Client: The target is a bacterial TNase-like domain-containing protein, possibly just one domain of it.

Its sequence: MGFEVIRHLAYTRFMKNADWLYHYKALVTDAYDGDTVTVEIDLGLKTAIKGEKLRLHRINAPEMRGDEKEAGKVARDYLRGRILGKEVLLETIKDKRGKYGRYLAEIWLEQDGGFININDELVTRGLAVYKEY

My starting design, a 63-residue minibinder: QQRDEEAEAMERALLVNMRMLLRLIKKYLRRDRAAARRHLQQYRNVRRLYLAIRAERLARQGQ

This is the structural model for those sequences.
Amino acid sequence: MGFEVIRHLAYTRFMKNADWLYHYKALVTDAYDGDTVTVEIDLGLKTAIKGEKLRLHRINAPEMRGDEKEAGKVARDYLRGRILGKEVLLETIKDKRGKYGRYLAEIWLEQDGGFININDELVTRGLAVYKEY
Amino acid sequence: QQRDEEAEAMERALLVNMRMLLRLIKKYLRRDRAAARRHLQQYRNVRRLYLAIRAERLARQGQ
Repeated sequence: MGFEVIRHLAYTRFMKNADWLYHYKALVTDAYDGDTVTVEIDLGLKTAIKGEKLRLHRINAPEMRGDEKEAGKVARDYLRGRILGKEVLLETIKDKRGKYGRYLAEIWLEQDGGFININDELVTRGLAVYKEY
Repeated sequence: QQRDEEAEAMERALLVNMRMLLRLIKKYLRRDRAAARRHLQQYRNVRRLYLAIRAERLARQGQ
């Protein structure tokens, strides 16, 4: 196992194949900040949920206001560049909606024959921090 | 010039997250030593990224 593969697994989870029973296909239609996105979720059978707001699970990005605003924009712009307008796989957390009425999700993006966890990538890039629960 | 402006914006963003991580370390230092340790690890990683980007920018400017 090469050093780069070990370092990658230490900071960004990698999923070779999707588990379709626990993941939803979704189109990312907006990213408000570095940890809040809007998606259109494909439920199959020509059915979709539009305009669903999701919070990225386990992480905090800088706020889009006050002294953190510039850093928040940098994180948001990175996230937009990675996933805006793209199809992703969502791993939704079964708990109740969070404080602001948003579901918590892990976002997986197809890359290099598998899927990369975007929540972890933001932390690896120094653009977000992990939360403690 | 655009490259330097992008680097400086990234550097400032990384500094914001470093300050947040310092607050989290202080928050957990006496409550949950393992949590403080995890945030310290993240802080060191972000600091490494910050220093690398800054060093590259300064080298370009000093040429």

Where is the site?

Consultant: It spans target helix residues E68, E70, A71, V74 and V123 to R125, plus loop residues N60 to P62, G126 to Y130 and E132. The binder meets it with two helices. Every structure and outcome here is computed, judged at a predicted interface rather than measured. Each mutant is compared with the baseline, the best design so far.

Client: Would H39->K hurt how this binder sticks to the target?

Consultant: Yes, it's predicted to hurt badly. H39, on the binder's second helix, rests against target E132. Lysine might seem a natural partner for glutamate, yet the mutant has no reliable bound arrangement. Histidine's shape may matter more here than added positive charge.

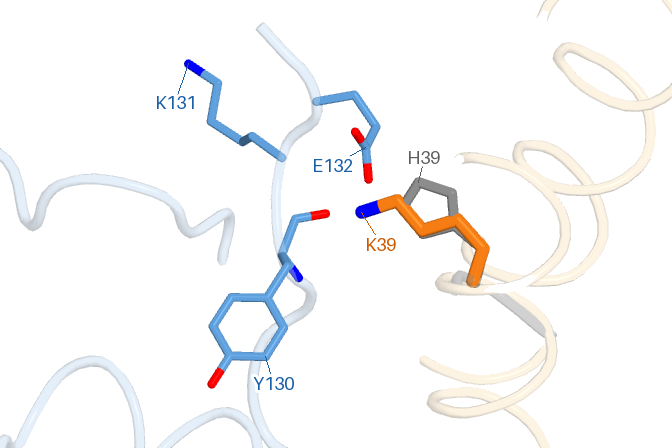
H39->K overlaid on the baseline pose, with the old side chain gray, the new one orange, and target Y130, K131 and E132 blue. Only one of the repeated predictions is pictured each time, with dashes for its possible hydrogen bonds; the text follows the consensus of the predictions, so the two can differ.

Client: With M20->Q and A35->I, is binding tightened or loosened?

Consultant: Loosened, by the look of the prediction. On the first helix, polar Q20 only grazes target V129, which methionine lies against. On the second, I35 meets target Y133 instead of E132, and binder R38 and H39 lose E132 too. Either mutation could be responsible.

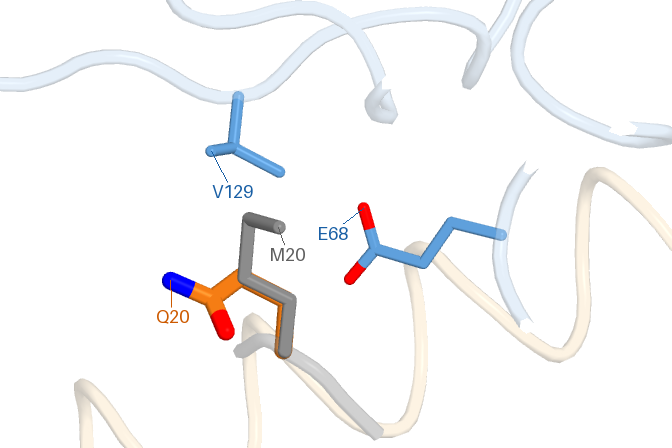
M20->Q with target E68 and V129.

Client: What's the binding outcome of M20->F with R23->N?

Consultant: A predicted reduction. Phenylalanine keeps the hydrophobic contact with target V129, while short, neutral N23 loses arginine's salt bridge to target E68. The ring's bulk and the lost charge can't be weighed separately.

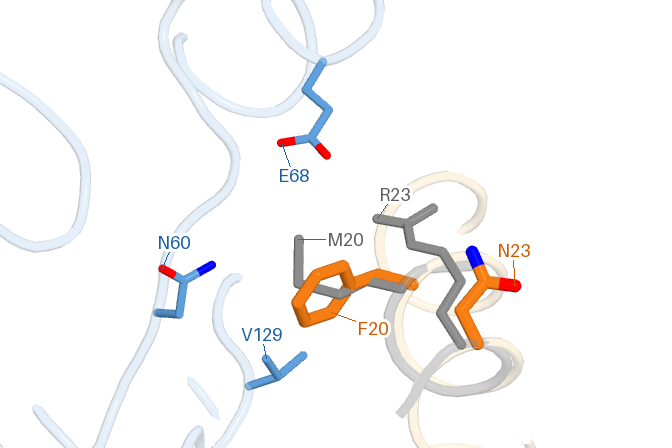
M20->F and R23->N with target N60, E68 and V129.

Client: Does A35->R represent an improvement in binding?

Consultant: No, a large predicted regression. Binder A35 sits against target E132, and with arginine the complex can't be modelled confidently. The charge is complementary, so the likelier problem is too little room.

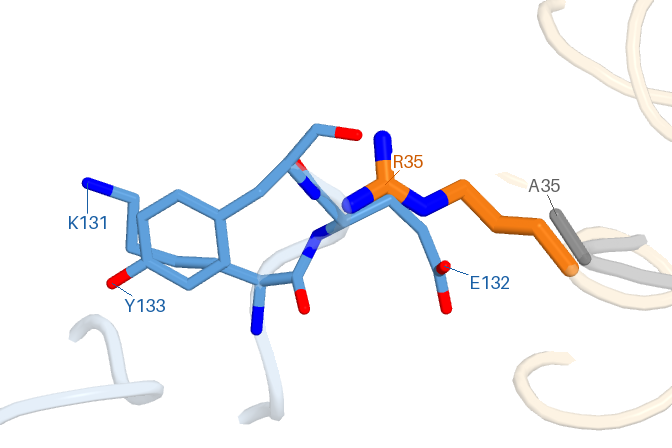
A35->R overlaid on the baseline pose, with target K131, E132 and Y133.

Client: I'm thinking about L22->K for the binder. Worth it?

Consultant: Probably, yes. A gain in binding is predicted, and this becomes the baseline. Neither side chain at this first-helix position holds a target contact, but binder N17 gains contacts with target G126 and L127. The benefit seems indirect, perhaps because lysine suits a solvent-facing spot.

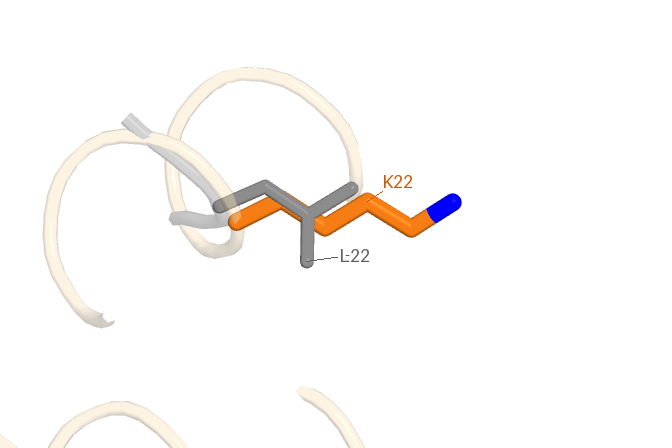
L22->K, with no target residue near enough to draw.

Client: Judge the A9->Y mutant: does binding drop?

Consultant: Yes, it's predicted to drop. A9, on the first helix, only brushes target E70 and V74. Tyrosine settles against V74, and binder N17 adds a hydrogen bond to the target's A128 backbone. These added contacts don't explain the decline.

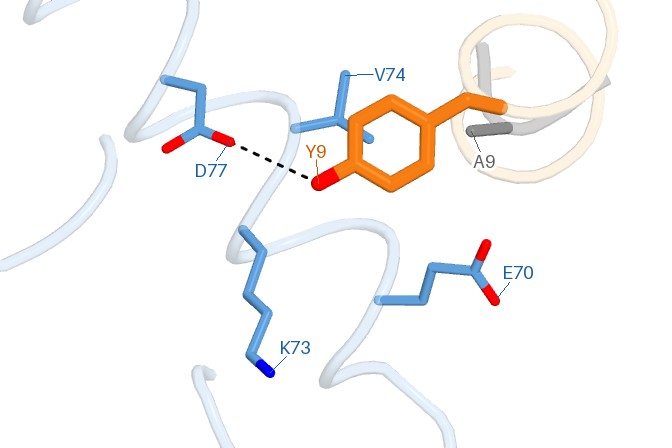
A9->Y with target E70, K73, V74 and D77.

Client: Would Q1->S with Q42->S hurt binding?

Consultant: No, it's predicted to help, actually, and both join the baseline. Binder position 1 has no lasting target contact either way. On the second helix, serine gives up Q42's packing and backbone hydrogen bond with target Y130. Meanwhile binder N17 trades its contact with target L127 for a hydrogen bond to the A128 backbone. The binder may seat differently, though neither mutation alone can take credit.

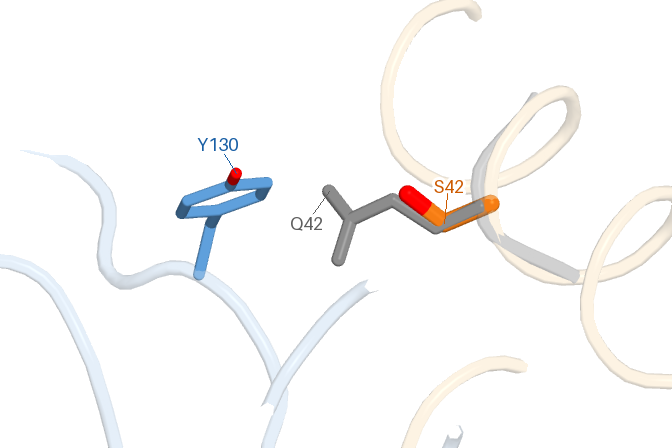
Q42->S with target Y130, the old binder overlaid on the new pose.

Client: With L14->M, is binding tightened or loosened?

Consultant: Seemingly neither, as modelled, so L14 stays. Both hydrophobic side chains reach target G126 from the first helix. Binder V16 gains target P62, and binder N17 gains target L127 and V129 but loses its A128 hydrogen bond, perhaps an even trade.

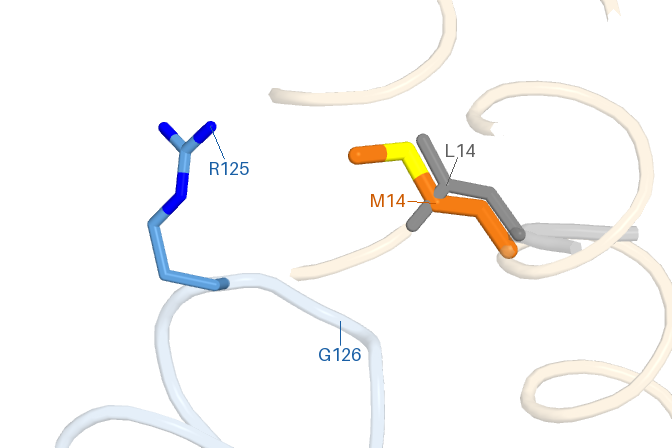
L14->M with target R125 and G126.

Client: What's the binding outcome of N17->D with R19->G?

Consultant: A large predicted reduction, with no dependable pose. In the baseline, N17 hydrogen-bonds to the target backbone at G126 and A128, while R19 just skims target D67. Aspartate lacks asparagine's hydrogen-bond donor, and glycine tends to destabilize helices, so either could be at fault.

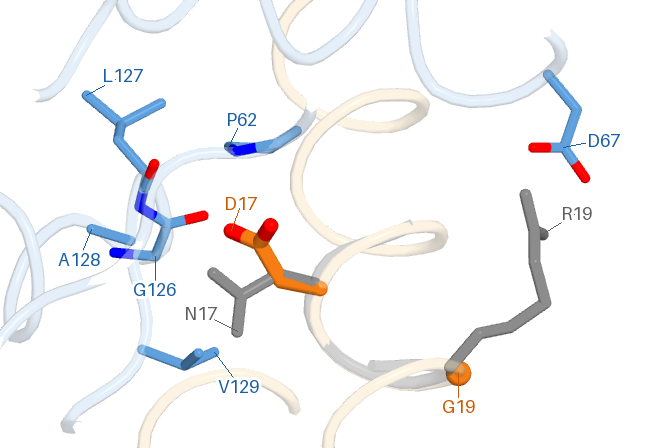
N17->D and R19->G overlaid on the baseline pose, with target P62, D67 and G126 to V129.

Client: Is R12->P with L24->F an improvement in binding?

Consultant: No, a severe predicted regression, leaving the binder's placement uncertain. R12 normally forms a salt bridge with target E70, and L24 leans on target V129. Proline removes that charge and may distort the first helix, though the bulkier phenylalanine could contribute.

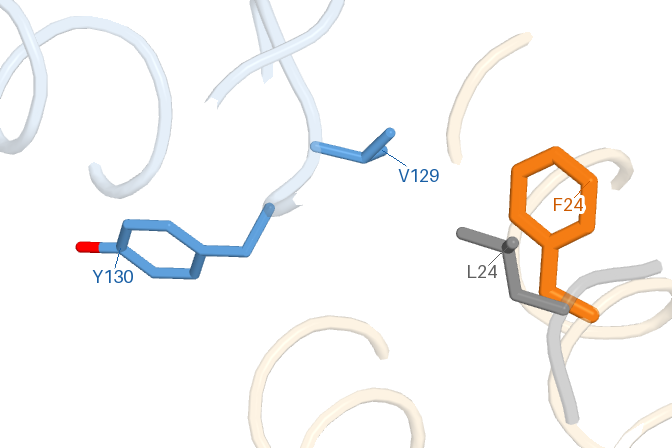
L24->F overlaid on the baseline pose, with target V129 and Y130.

Client: I'm considering V16->Q with A35->N. Worth it?

Consultant: Probably not; binding is predicted to fall sharply, and no convincing complex emerges. In the baseline, first-helix V16 fits against target E68 and A71, and A35 against target E132. Both replacements are larger and more polar, which may suit such close contacts poorly.

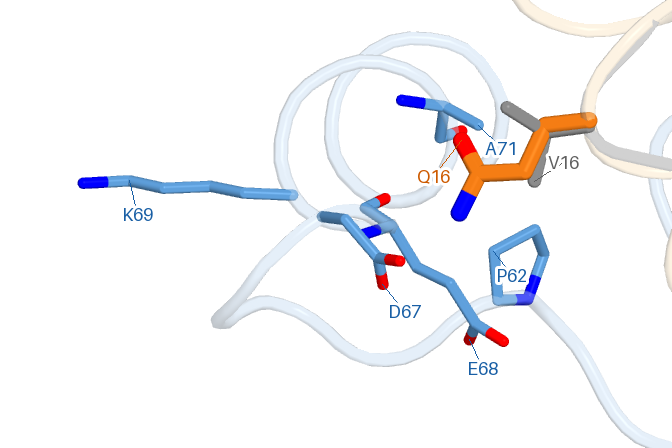
V16->Q overlaid on the baseline pose, with target P62, D67, E68, K69 and A71.

Client: Judge A35->V with S42->Q: does binding drop?

Consultant: Yes, modelled binding drops. Valine loses alanine's contact with target E132. Glutamine regains its packing and backbone hydrogen bond with target Y130 and touches V123, but binder N17 loses its hydrogen bond to target A128. This fits a preference for small residues at both positions without isolating either.

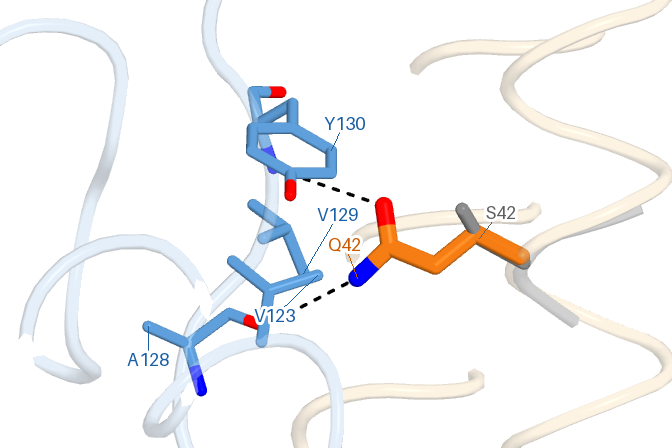
S42->Q with target V123, A128, V129 and Y130.

Client: Would L49->W hurt how the binder sticks?

Consultant: Yes, it's predicted to hurt a great deal. Both side chains lie against target R125 from the second helix, but binder V16 loses target E68. The big ring may shift the binder, although that small contact change hardly explains so large a drop.

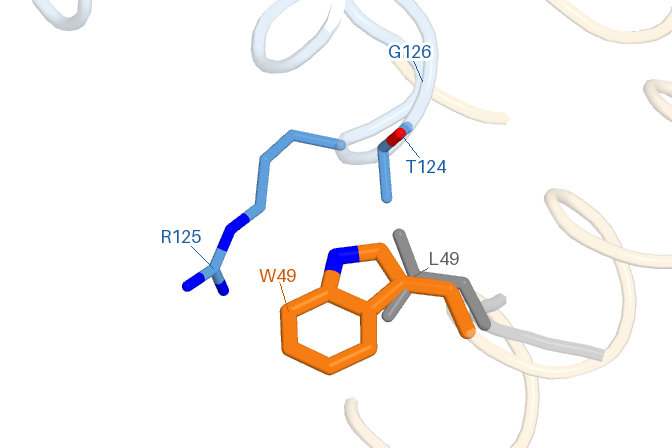
L49->W with target T124, R125 and G126.

Client: With L21->N, is binding tightened or loosened?

Consultant: Tightened, going by the prediction, so this is the new baseline. Leucine on the first helix presses on target V129, whereas asparagine only grazes it. Binder H39 gains target Y130, while binder V16 loses target E68. Less bulk here may let the second helix settle against the target loop.

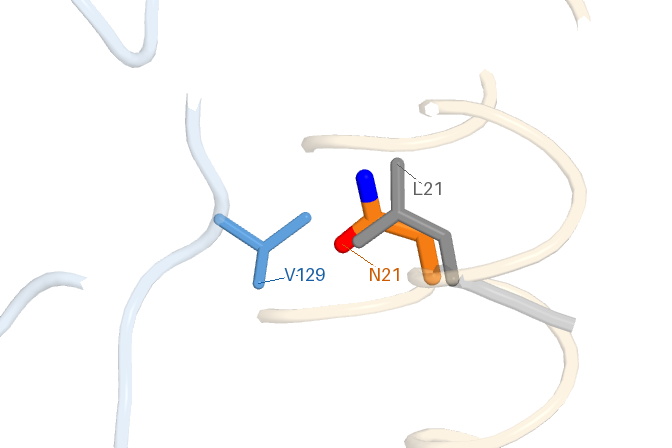
L21->N with target V129.

Client: What's the binding outcome of R23->E with L24->F?

Consultant: A predicted reduction. E23 loses the salt bridge to target E68 and may repel it. F24 makes less contact with target V129 than leucine does, despite its size, and binder M20 loses target P62. The blame can't be assigned to one mutation.

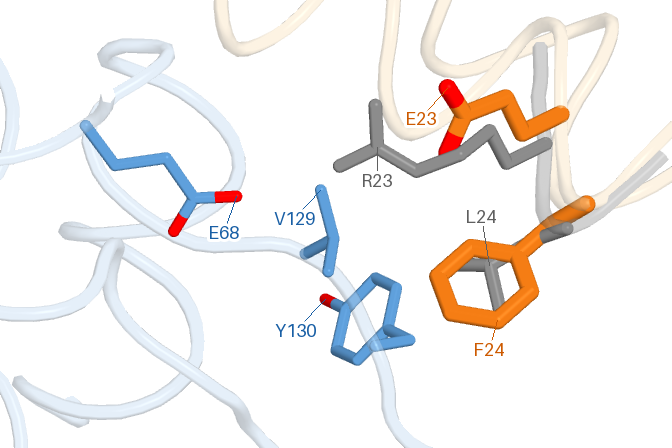
R23->E and L24->F with target E68, V129 and Y130.

Client: Does A13->L with N21->L improve binding?

Consultant: No, a large regression is predicted, with no trustworthy pose. A13, on the first helix, nestles against target A71 and V74, where leucine may not fit. However, N21->L also undoes a favorable change beside target V129, so crowding may be only part of it.

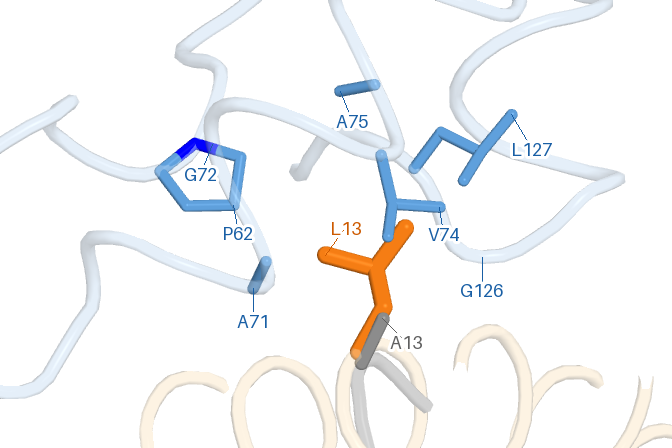
A13->L overlaid on the baseline pose, with target residues including P62, A71, V74 and L127.

Client: How about R38->K? Worth it?

Consultant: Not for binding; no change is expected, and R38 stays. Arginine on the second helix forms a salt bridge with target E132, while lysine lies against target Y130 instead. That bridge appears replaceable.

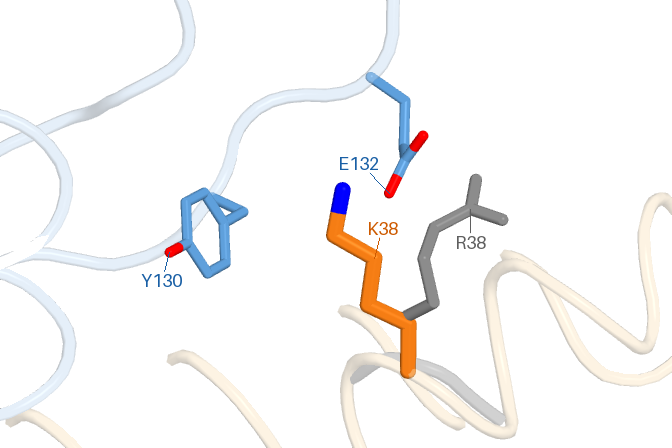
R38->K with target Y130 and E132.

Client: Judge the N17->T mutant: does binding drop?

Consultant: No, it's predicted to hold steady, so N17 stays. Threonine keeps the hydrogen bond to the target's G126 backbone, loses the one to A128, and adds packing with target P62 and L127. Binder V16 and N21 gain contacts too, which may offset the lost bond.

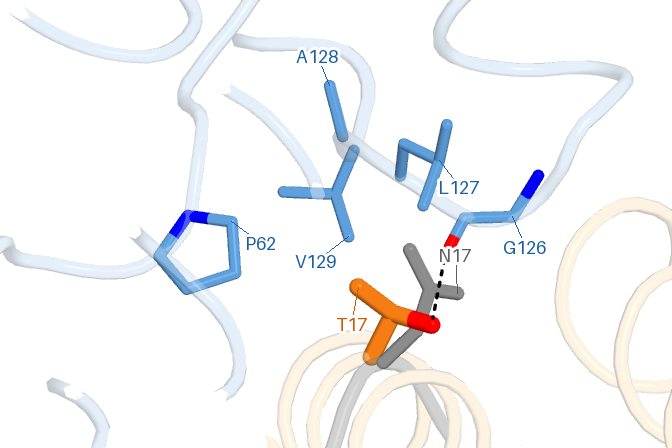
N17->T with target P62 and G126 to V129.

Client: Would M20->L with R23->K hurt binding?

Consultant: No, no real effect is predicted, and the baseline stands. L20 touches target E68 in place of methionine's contacts with target P62 and V129. K23 stays positive but loses the salt bridge to target E68, suggesting that bridge isn't essential, at least alongside L20.

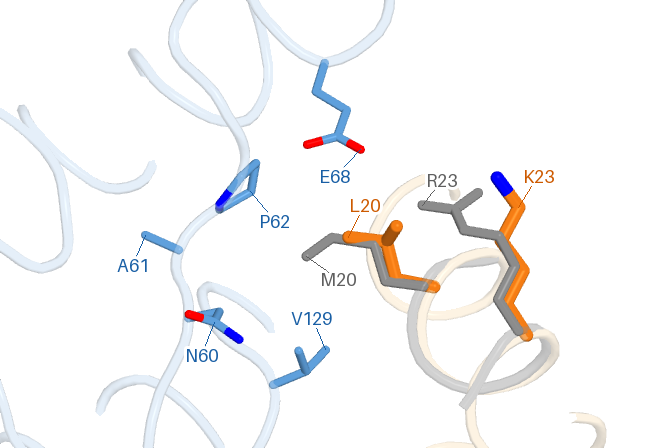
M20->L and R23->K with target N60, A61, P62, E68 and V129.

Client: Which design ranks best overall?

Consultant: The one carrying Q1->S, L21->N, L22->K and Q42->S. Its predicted binding is far better than the starting design's, and its interface is modelled with confidence.

Its sequence: SQRDEEAEAMERALLVNMRMNKRLIKKYLRRDRAAARRHLQSYRNVRRLYLAIRAERLARQGQ

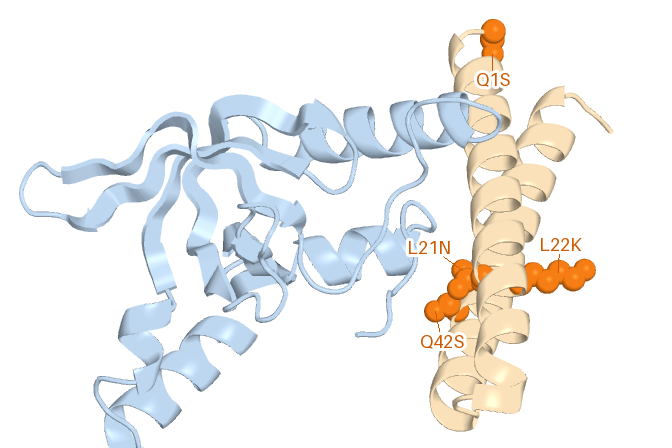
The whole final complex, with the target pale blue, the binder pale orange and side chains that differ from the start as orange spheres.

Client: So what does this target want from a binder?

Consultant: On the binder's first helix, the predictions favor compact, nonpolar A13 and V16 against the target's A71 and V74 patch, with R12 pairing with target E70. Position 17 suits a hydrogen-bond donor, asparagine or threonine, facing the target's G126 backbone. Hydrophobic M20 and L24 cover target V129, while polar N21 and K22 each do better than leucine. A positive residue at 23 seems preferable, though that evidence, like that for 12, 13, 16, 20 and 24, comes from paired mutations.

On the second helix, they favor small A35 and the H39 ring beside target E132, arginine or lysine at 38, probably a small residue at 42, and leucine against target R125 at 49.

They disfavor extra bulk at binder positions 9, 35 and 49, and lysine at 39. Less certainly, they disfavor bulk at 13, aromatic rings at 20 and 24, acidic residues at 17 and 23, and proline or glycine within the first helix. Overall, they appear to reward a close, uncrowded fit more than extra contacts or added complementary charge.